# Editing a nanobody against a bacterial helix-turn-helix transcriptional regulator

The target is a bacterial helix-turn-helix transcriptional regulator: MRRRRTSRPRVRLNPQAVWEHLSRRDMTQNELARAAGISPGHISFLMNGKRSPSPGVRRRLRAALGVTDFDELFILESPRE

The starting nanobody, numbered sequentially along its chain, is: QLQLVETGGGLVKPGGSLRLSCVVSGFTLRGYLMAWVRQAPGKELEWVSDIFSKENYTYYADSVKGRFTISTDNAKNTLYLQMSSLKPEDTAVYYCARIDLGDDGEKVYWGQGTQVTVSS

Folding the sequences together gives this model.
Amino acid sequence: MRRRRTSRPRVRLNPQAVWEHLSRRDMTQNELARAAGISPGHISFLMNGKRSPSPGVRRRLRAALGVTDFDELFILESPRE
Amino acid sequence: QLQLVETGGGLVKPGGSLRLSCVVSGFTLRGYLMAWVRQAPGKELEWVSDIFSKENYTYYADSVKGRFTISTDNAKNTLYLQMSSLKPEDTAVYYCARIDLGDDGEKVYWGQGTQVTVSS
């Protein structure tokens, strides 16, 4: 049985990494939201850590910023308690 | 069931004002990210303004900052967009929207829209 109690790791957007990529591309946060097909409120809550990015959103964010590696934009957080 | 109903659109001269209303039912407005989104003829949707009262969050597109104000009346379950200094480029259908943010991304629930026409 491959079951442990599934405590799915939370994925968080790394806002410092995003700001660095936005600055290098002369791109605003809301231009990123448009390129990733999400609303301005959505990107804001990802940047503030209030929401976790879905796999689809993660792929679109990587594509919009021209990055390939997960660790360039995202942090895996181990579940606690 | 869940409904969003926009009213308050109409024809107005440049420099004029309108207040759009969106009465929601089936949910408590305060608990959700709410938006005004517009579509001008032949153009893509533009996010005009978002509000999430519970999180003290607001957003305005650069094209409307200083001219439009988003607000809520939680007792009436109503979202407002106060528009002033209107310009012909503000002509569009304006939609009220609820935006659900979940693990599968973003789901948007739309109202039917209300027409705003700014013309001499």

All structures and changes in binding described here are computed, and none has been checked by experiment.

## Design 1: p.Asp50Glu and p.Phe52His

With p.Asp50Glu and p.Phe52His, both in CDR2, the binder is predicted to outperform the starting nanobody. Binder Asp50 hydrogen-bonds to the backbone of target Gly41. Glutamate, one methylene longer, keeps that bond and also rests against target Pro40. At binder position 52, histidine lies against target Phe45, as phenylalanine does. The extra reach is a plausible explanation, but this pair cannot separate the two effects. Both edits go into the working design.

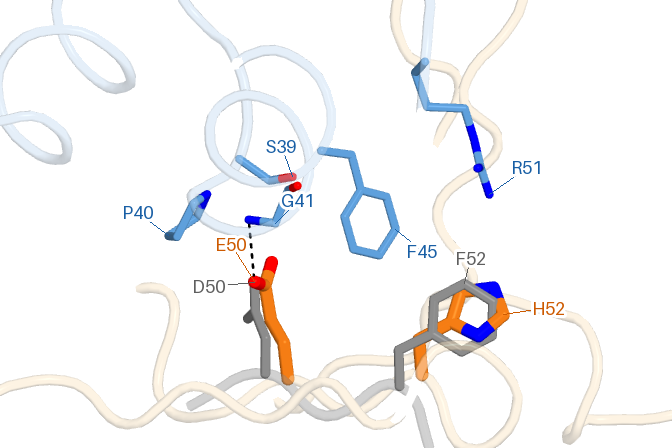
The p.Asp50Glu and p.Phe52His edits near target Pro40, Gly41 and Phe45, with old side chains gray, new ones orange and target residues blue. Throughout, dashed lines are the polar contacts of just the one model drawn; the text follows the consensus of the predictions, so the two can differ.

## Design 2: p.Glu55Lys

The p.Glu55Lys variant is modelled as a far worse binder than the working design. In CDR2, Glu55 touches target Phe45 and forms salt bridges with target Lys50 and Arg51. With lysine there, no reliable bound structure emerges. The likely cause is the charge reversal, which puts a positive side chain beside a positive patch. Glu55 stays.

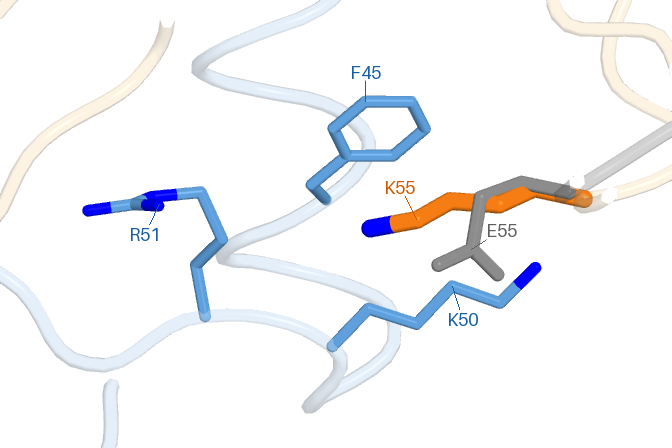
The p.Glu55Lys edit, with target Phe45, Lys50 and Arg51.

## Design 3: p.Glu106Gln

The binder with p.Glu106Gln is expected to bind more tightly than the working design. In CDR3, Glu106 sits against target Ile38, Ser39 and His42, hydrogen-bonding to His42 and to both the backbone and side chain of Ser39. Glutamine keeps the Ile38 contact and the bonds to the Ser39 backbone and His42, while the Ser39 side chain now bonds to binder Glu50. A neutral amide may suit this spot because it can hydrogen-bond without the cost of pulling a charge out of water. The edit is carried forward.

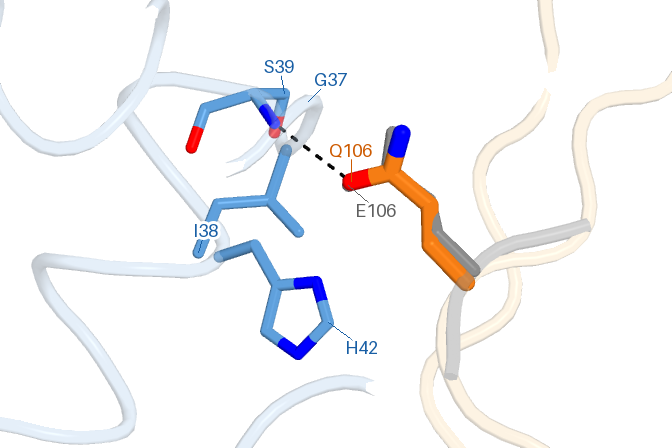
The p.Glu106Gln edit beside target Ile38, Ser39 and His42.

## Design 4: p.Glu50Ile

With p.Glu50Ile, the binder falls far short of the working design in the prediction. Binder Glu50 lies against target Pro40 and hydrogen-bonds to target Ser39 and the Gly41 backbone. Isoleucine's side chain can make neither bond, and the variant cannot be placed on the target with confidence. Covering those polar groups without offering them a partner is probably costly. Glu50 is kept.

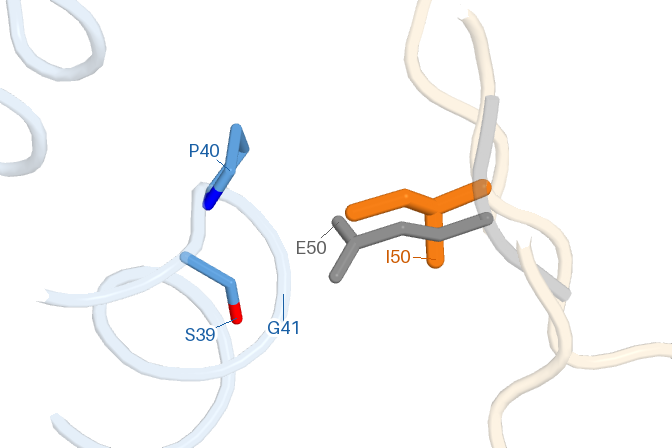
The p.Glu50Ile edit, with target Ser39, Pro40 and Gly41.

## Design 5: p.Glu50Leu

The p.Glu50Leu variant looks, by computation, like a much worse binder than the working design. It too lacks a dependable bound structure. Leucine branches farther from the backbone than isoleucine, yet that is no rescue. This suggests the trouble is what they share: neither can replace glutamate's hydrogen bonds to target Ser39 and Gly41. The edit is dropped.

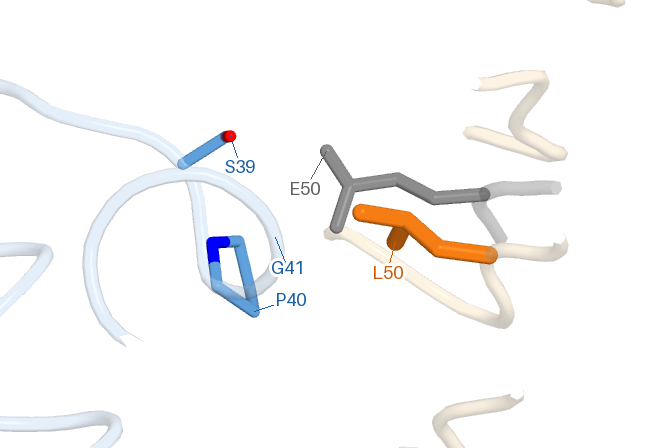
The p.Glu50Leu edit near target Ser39, Pro40 and Gly41.

## Design 6: p.Leu33Asn and p.Glu50Gln

The binder with p.Leu33Asn and p.Glu50Gln is expected to bind far less tightly than the working design. In CDR1, Leu33 rests on target Gly41, whose backbone also bonds to binder Glu50. The variant gives no trustworthy complex to inspect. Asparagine makes a hydrophobic contact polar, and glutamine keeps glutamate's length but removes its charge. Either or both could be responsible, and neither is kept.

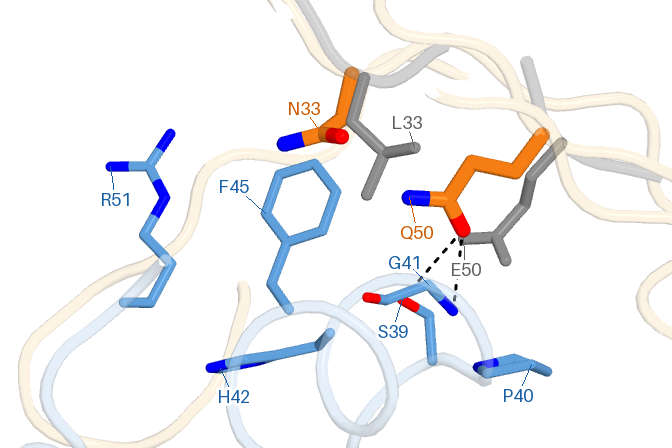
The p.Leu33Asn and p.Glu50Gln edits, with target Ser39, Pro40, Gly41 and His42.

## Design 7: p.Tyr59Thr

With p.Tyr59Thr, the binder is predicted to trail the working design by a wide margin. Tyr59 in CDR2 leans on target Pro40, whereas threonine makes no lasting contact with the target. Binder Tyr57 also loses its hydrogen bond to the target Gly41 backbone. Aromatic rings pack well against proline, and threonine is probably too short to fill that role. Tyr59 stays.

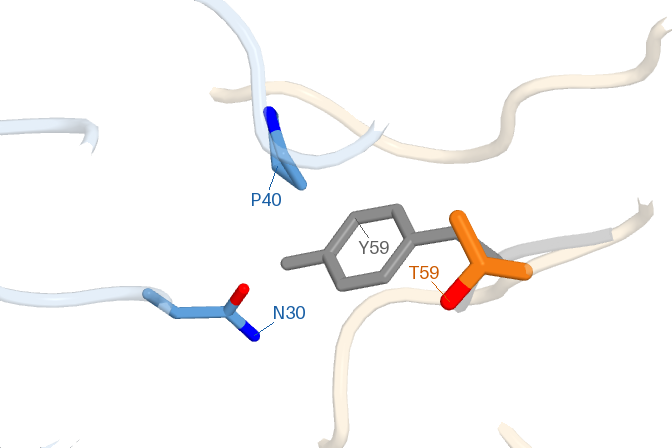
The p.Tyr59Thr edit beside target Asn30 and Pro40.

## Design 8: p.Glu50Asp and p.Gly102Lys

The variant with p.Glu50Asp and p.Gly102Lys is modelled as a far poorer binder than the working design. Binder Asp50 keeps the bond to the target Gly41 backbone but no longer reaches Ser39 or Pro40. In CDR3, Gly102 only grazes target Ser54, and lysine finds no stable partner. Elsewhere, binder Tyr59 gains contact with target Asn30, and binder Gln106 with target His42. Those gains evidently do not compensate, though this design alone cannot divide the blame between the edits. Both are discarded.

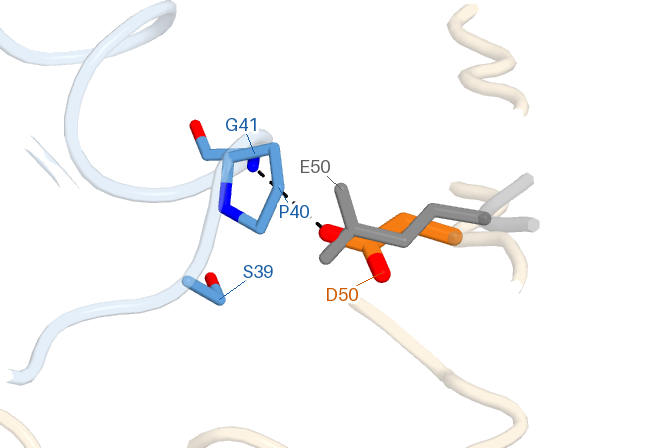
The p.Glu50Asp edit, with target Ser39, Pro40 and Gly41.

## Design 9: p.Gln106Val

The binder with p.Gln106Val is expected to hold the target much more weakly than the working design does. Valine still touches target Ile38, but glutamine's hydrogen bonds to the target Ser39 backbone and His42 are gone. Hydrophobic contact alone seems insufficient here, so Gln106 remains.

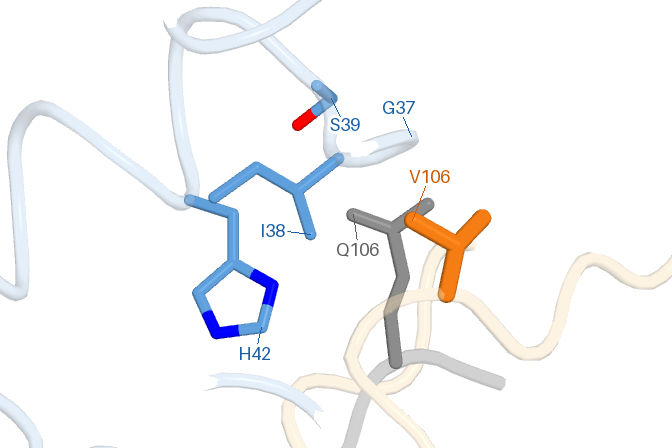
The p.Gln106Val edit near target Ile38, Ser39 and His42.

## Design 10: p.Glu50Asp

With p.Glu50Asp alone, the binder is predicted to perform far below the working design. Aspartate again keeps only the bond to the target Gly41 backbone, giving up Ser39 and Pro40, while binder Tyr59 picks up target Asn30. The charge is unchanged, so reach appears to be what matters. This edit is enough to cause a large loss like that of design 8, which leaves the effect of p.Gly102Lys unknown. Glu50 is retained.

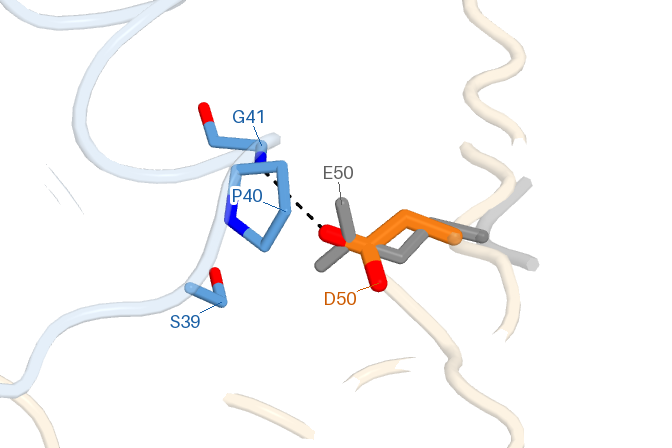
The p.Glu50Asp edit beside target Ser39, Pro40 and Gly41.

## Design 11: p.Leu101Ile

The p.Leu101Ile variant looks like a better binder than the working design in the prediction. In CDR3, Leu101 lies against target His42, Phe45 and Arg51. Isoleucine keeps His42 and Arg51 but lets go of Phase45, so the contacts do not explain the gain. One possibility is that branching next to the backbone helps hold the loop in a suitable shape. Ile101 joins the working design.

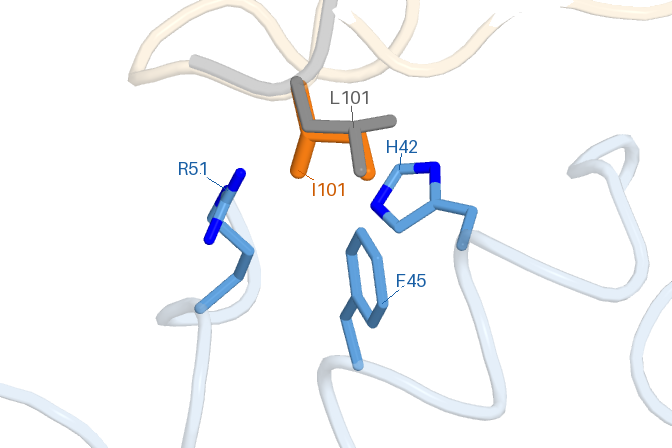
The p.Leu101Ile edit, with target His42, Phe45 and Arg51.

## Design 12: p.Glu50Val

The binder with p.Glu50Val is expected to bind far more weakly than the working design. No convincing bound arrangement is found. Valine is both short and nonpolar, so it presumably lacks the reach and the hydrogen bonding that glutamate brings to target Ser39, Pro40 and Gly41. The working design is unchanged.

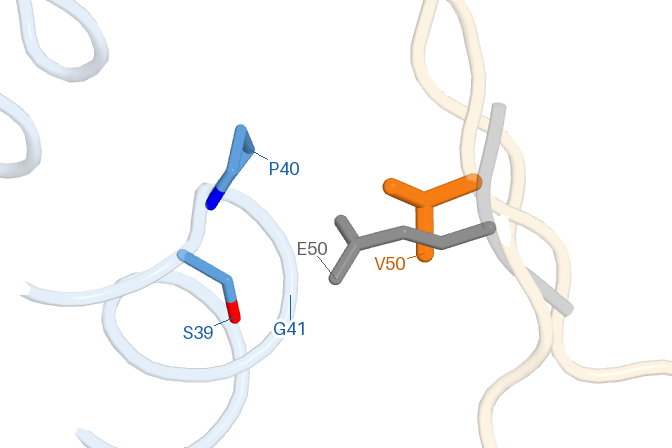
The p.Glu50Val edit near target Ser39, Pro40 and Gly41.

## Design 13: p.Asp104Asn

With p.Asp104Asn, the binder is predicted to perform about like the working design. This CDR3 residue only brushes target Ser54, whether it is aspartate or asparagine. Removing a charge probably matters little at the fringe of the interface, unlike the similar acid-to-amide change at the closely engaged binder position 106. Asp104 stays.

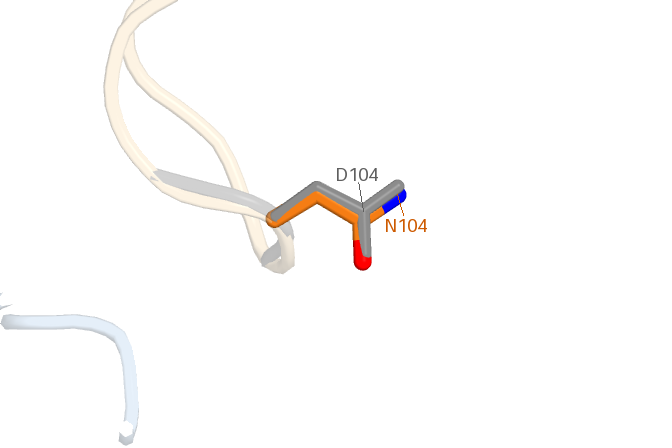
The p.Asp104Asn edit, with no target residue close enough to draw.

## Design 14: p.Tyr59Arg

The p.Tyr59Arg variant is computed to be a much worse binder than the working design. Arginine gives up tyrosine's contact with target Pro40 and settles nowhere else on the target. Binder Glu50 also loses its packing against Pro40, although binder Ile101 gains target Phe45. Since short threonine and long arginine both fare poorly, the flat ring seems more important than length. The edit is dropped.

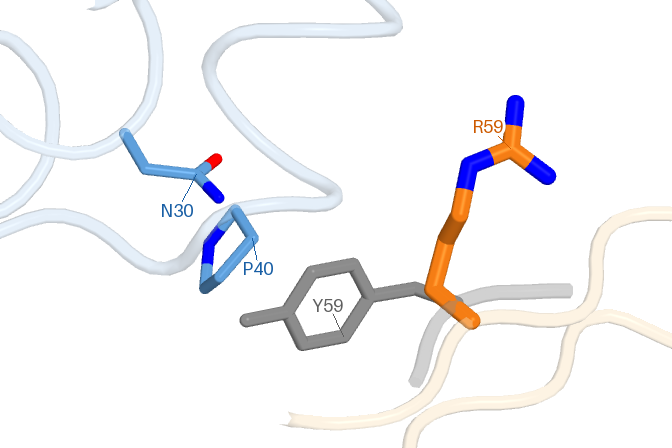
The p.Tyr59Arg edit, with target Asn30 and Pro40.

## Design 15: p.Gln106Glu

The binder with p.Gln106Glu is expected to bind less tightly than the working design. Glutamate keeps glutamine's interactions, adds packing against target Ser39 and His42, and bonds to the Ser39 side chain. Binder Ile101 also gains target Phe45. The contacts alone would suggest an improvement, but the result agrees with design 3 and with a possible penalty for partly burying a charge. Gln106 is kept.

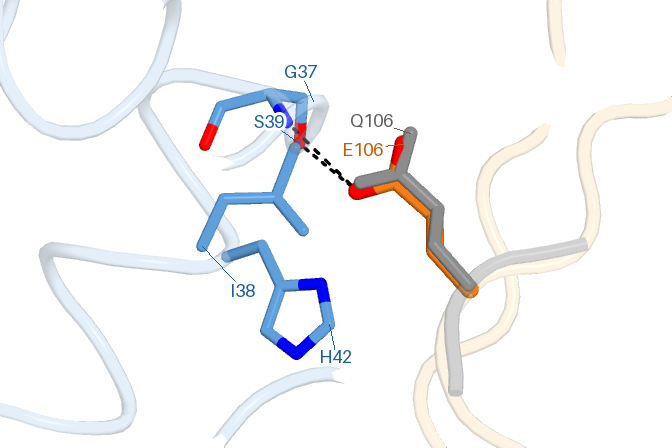
The p.Gln106Glu edit beside target Ile38, Ser39 and His42.

## Design 16: p.Ile101Thr

With p.Ile101Thr, the binder is predicted to underperform the working design. Threonine still touches target His42 and Arg51, and adds a hydrogen bond to Arg51. It branches like isoleucine but is smaller and more polar, so the new bond probably does not repay the lost hydrophobic surface. Ile101 remains.

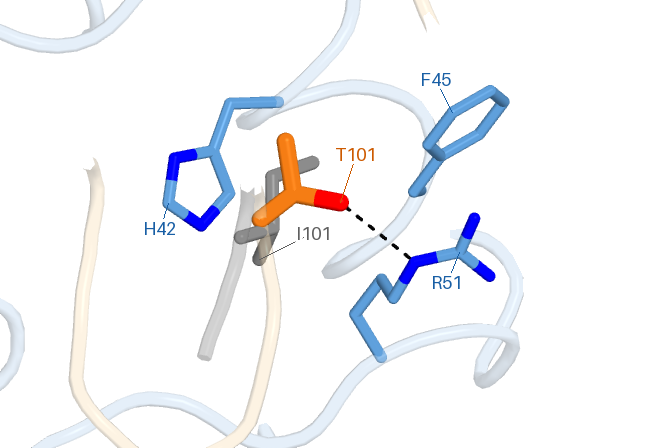
The p.Ile101Thr edit near target His42, Phe45 and Arg51.

## Design 17: p.Tyr59Val and p.Gln106Ile

The variant with p.Tyr59Val and p.Gln106Ile is modelled as a far weaker binder than the working design. Its position on the target is too uncertain to read contacts from. The edits remove the ring that meets target Pro40 and the amide that bonds to target Ser39 and His42. Earlier single edits suggest that both losses could hurt, but their shares here are unknown. Neither edit is carried forward.

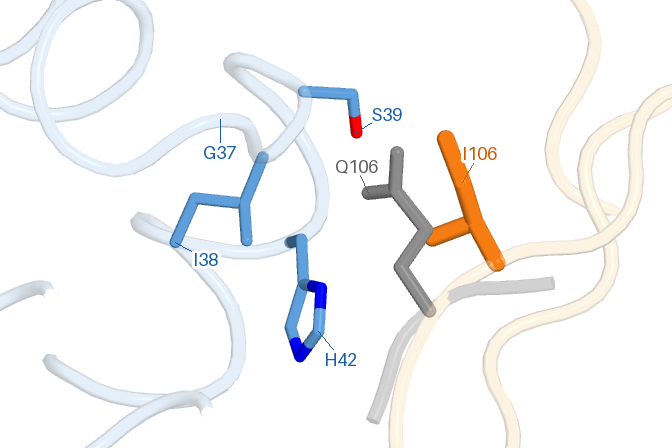
The p.Gln106Ile edit, with target Ile38, Ser39 and His42.

## Design 18: p.Tyr57Gln

The binder with p.Tyr57Gln is expected to bind less strongly than the working design. Tyr57 in CDR2 covers target Gly41, Ser44 and Phe45 and hydrogen-bonds to the Gly41 backbone. Glutamine keeps only Phe45 and bonds instead to target Asn48 and Lys50. A backbone hydrogen bond also appears between binder Glu55 and target Lys50, and binder Ile101 reaches Phe45. The new polar bonds, which must compete with water, apparently cannot replace tyrosine's broad fit against the helix. Tyr57 stays.

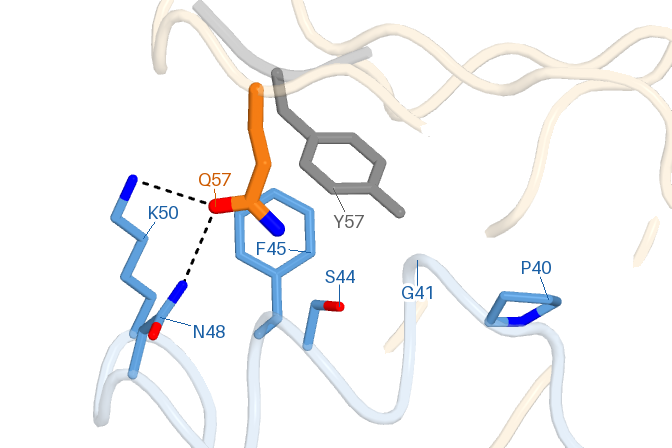
The p.Tyr57Gln edit among target Gly41, Ser44, Phe45, Asn48 and Lys50.

## Design 19: p.Ile101Gln

With p.Ile101Gln, the binder is predicted to fall far behind the working design. Glutamine still touches target His42 and forms hydrogen bonds to it and to the target Ser52 backbone, but it loses the packing against target Arg51. A backbone hydrogen bond also appears between binder Asp104 and target Arg60. As with threonine, added hydrogen bonds seem a poor trade for nonpolar packing at this position. The edit is not kept.

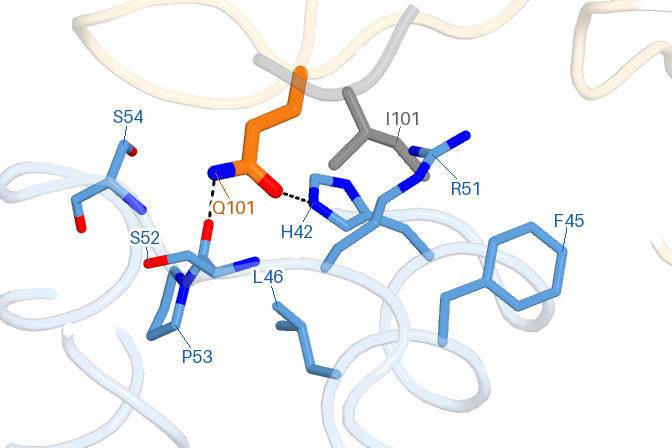
The p.Ile101Gln edit, with target His42, Phe45, Arg51 and Ser52.

## The final design

The best design overall is design 11, which carries p.Asp50Glu, p.Phe52His, p.Leu101Ile and p.Glu106Gln. It is predicted to bind far better than the starting nanobody, and its interface is modelled with confidence.

Its sequence is: QLQLVETGGGLVKPGGSLRLSCVVSGFTLRGYLMAWVRQAPGKELEWVSEIHSKENYTYYADSVKGRFTISTDNAKNTLYLQMSSLKPEDTAVYYCARIDIGDDGQKVYWGQGTQVTVSS

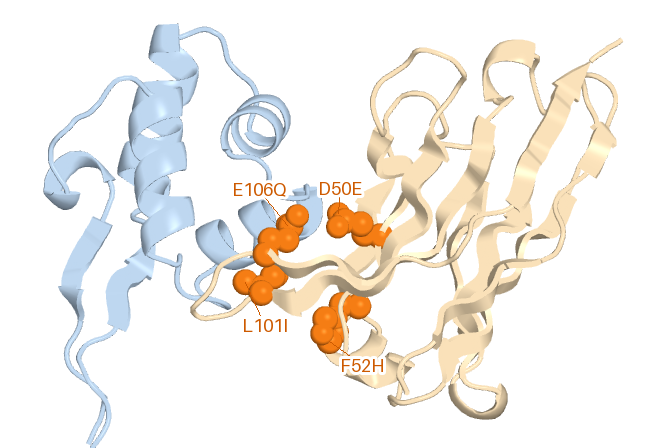
The whole final complex, with the target pale blue, the binder pale orange and the side chains that differ from the start as orange spheres.

## What this target wants from a binder

The predictions favor a binder that uses CDR2 and CDR3 to engage the target from Ile38 to Phe45, along with its Lys50 and Arg51. Around target Ser39, they favor polar side chains with enough reach: glutamate at binder position 50, bonding to Ser39 and the Gly41 backbone, and neutral glutamine at binder position 106, bonding to the Ser39 backbone and His42. Binder Glu55 supplies a negative charge opposite target Lys50 and Arg51.

For packing, they favor tyrosine at binder position 57, against the target helix, and at 59, against target Pro40. Hydrophobic isoleucine does best at binder position 101, against target His42 and Arg51. Binder Leu33, His52 and framework Trp47 also line the interface, but their individual contributions are untested.

The predictions argue against shortening binder position 50 or making it hydrophobic, reversing the charge at 55, removing the rings at 57 and 59, making 101 polar, and making 106 acidic or aliphatic. They also argue against choosing an edit just because it adds hydrogen bonds, since variants at 57, 101 and 106 form new ones and are still expected to bind more weakly.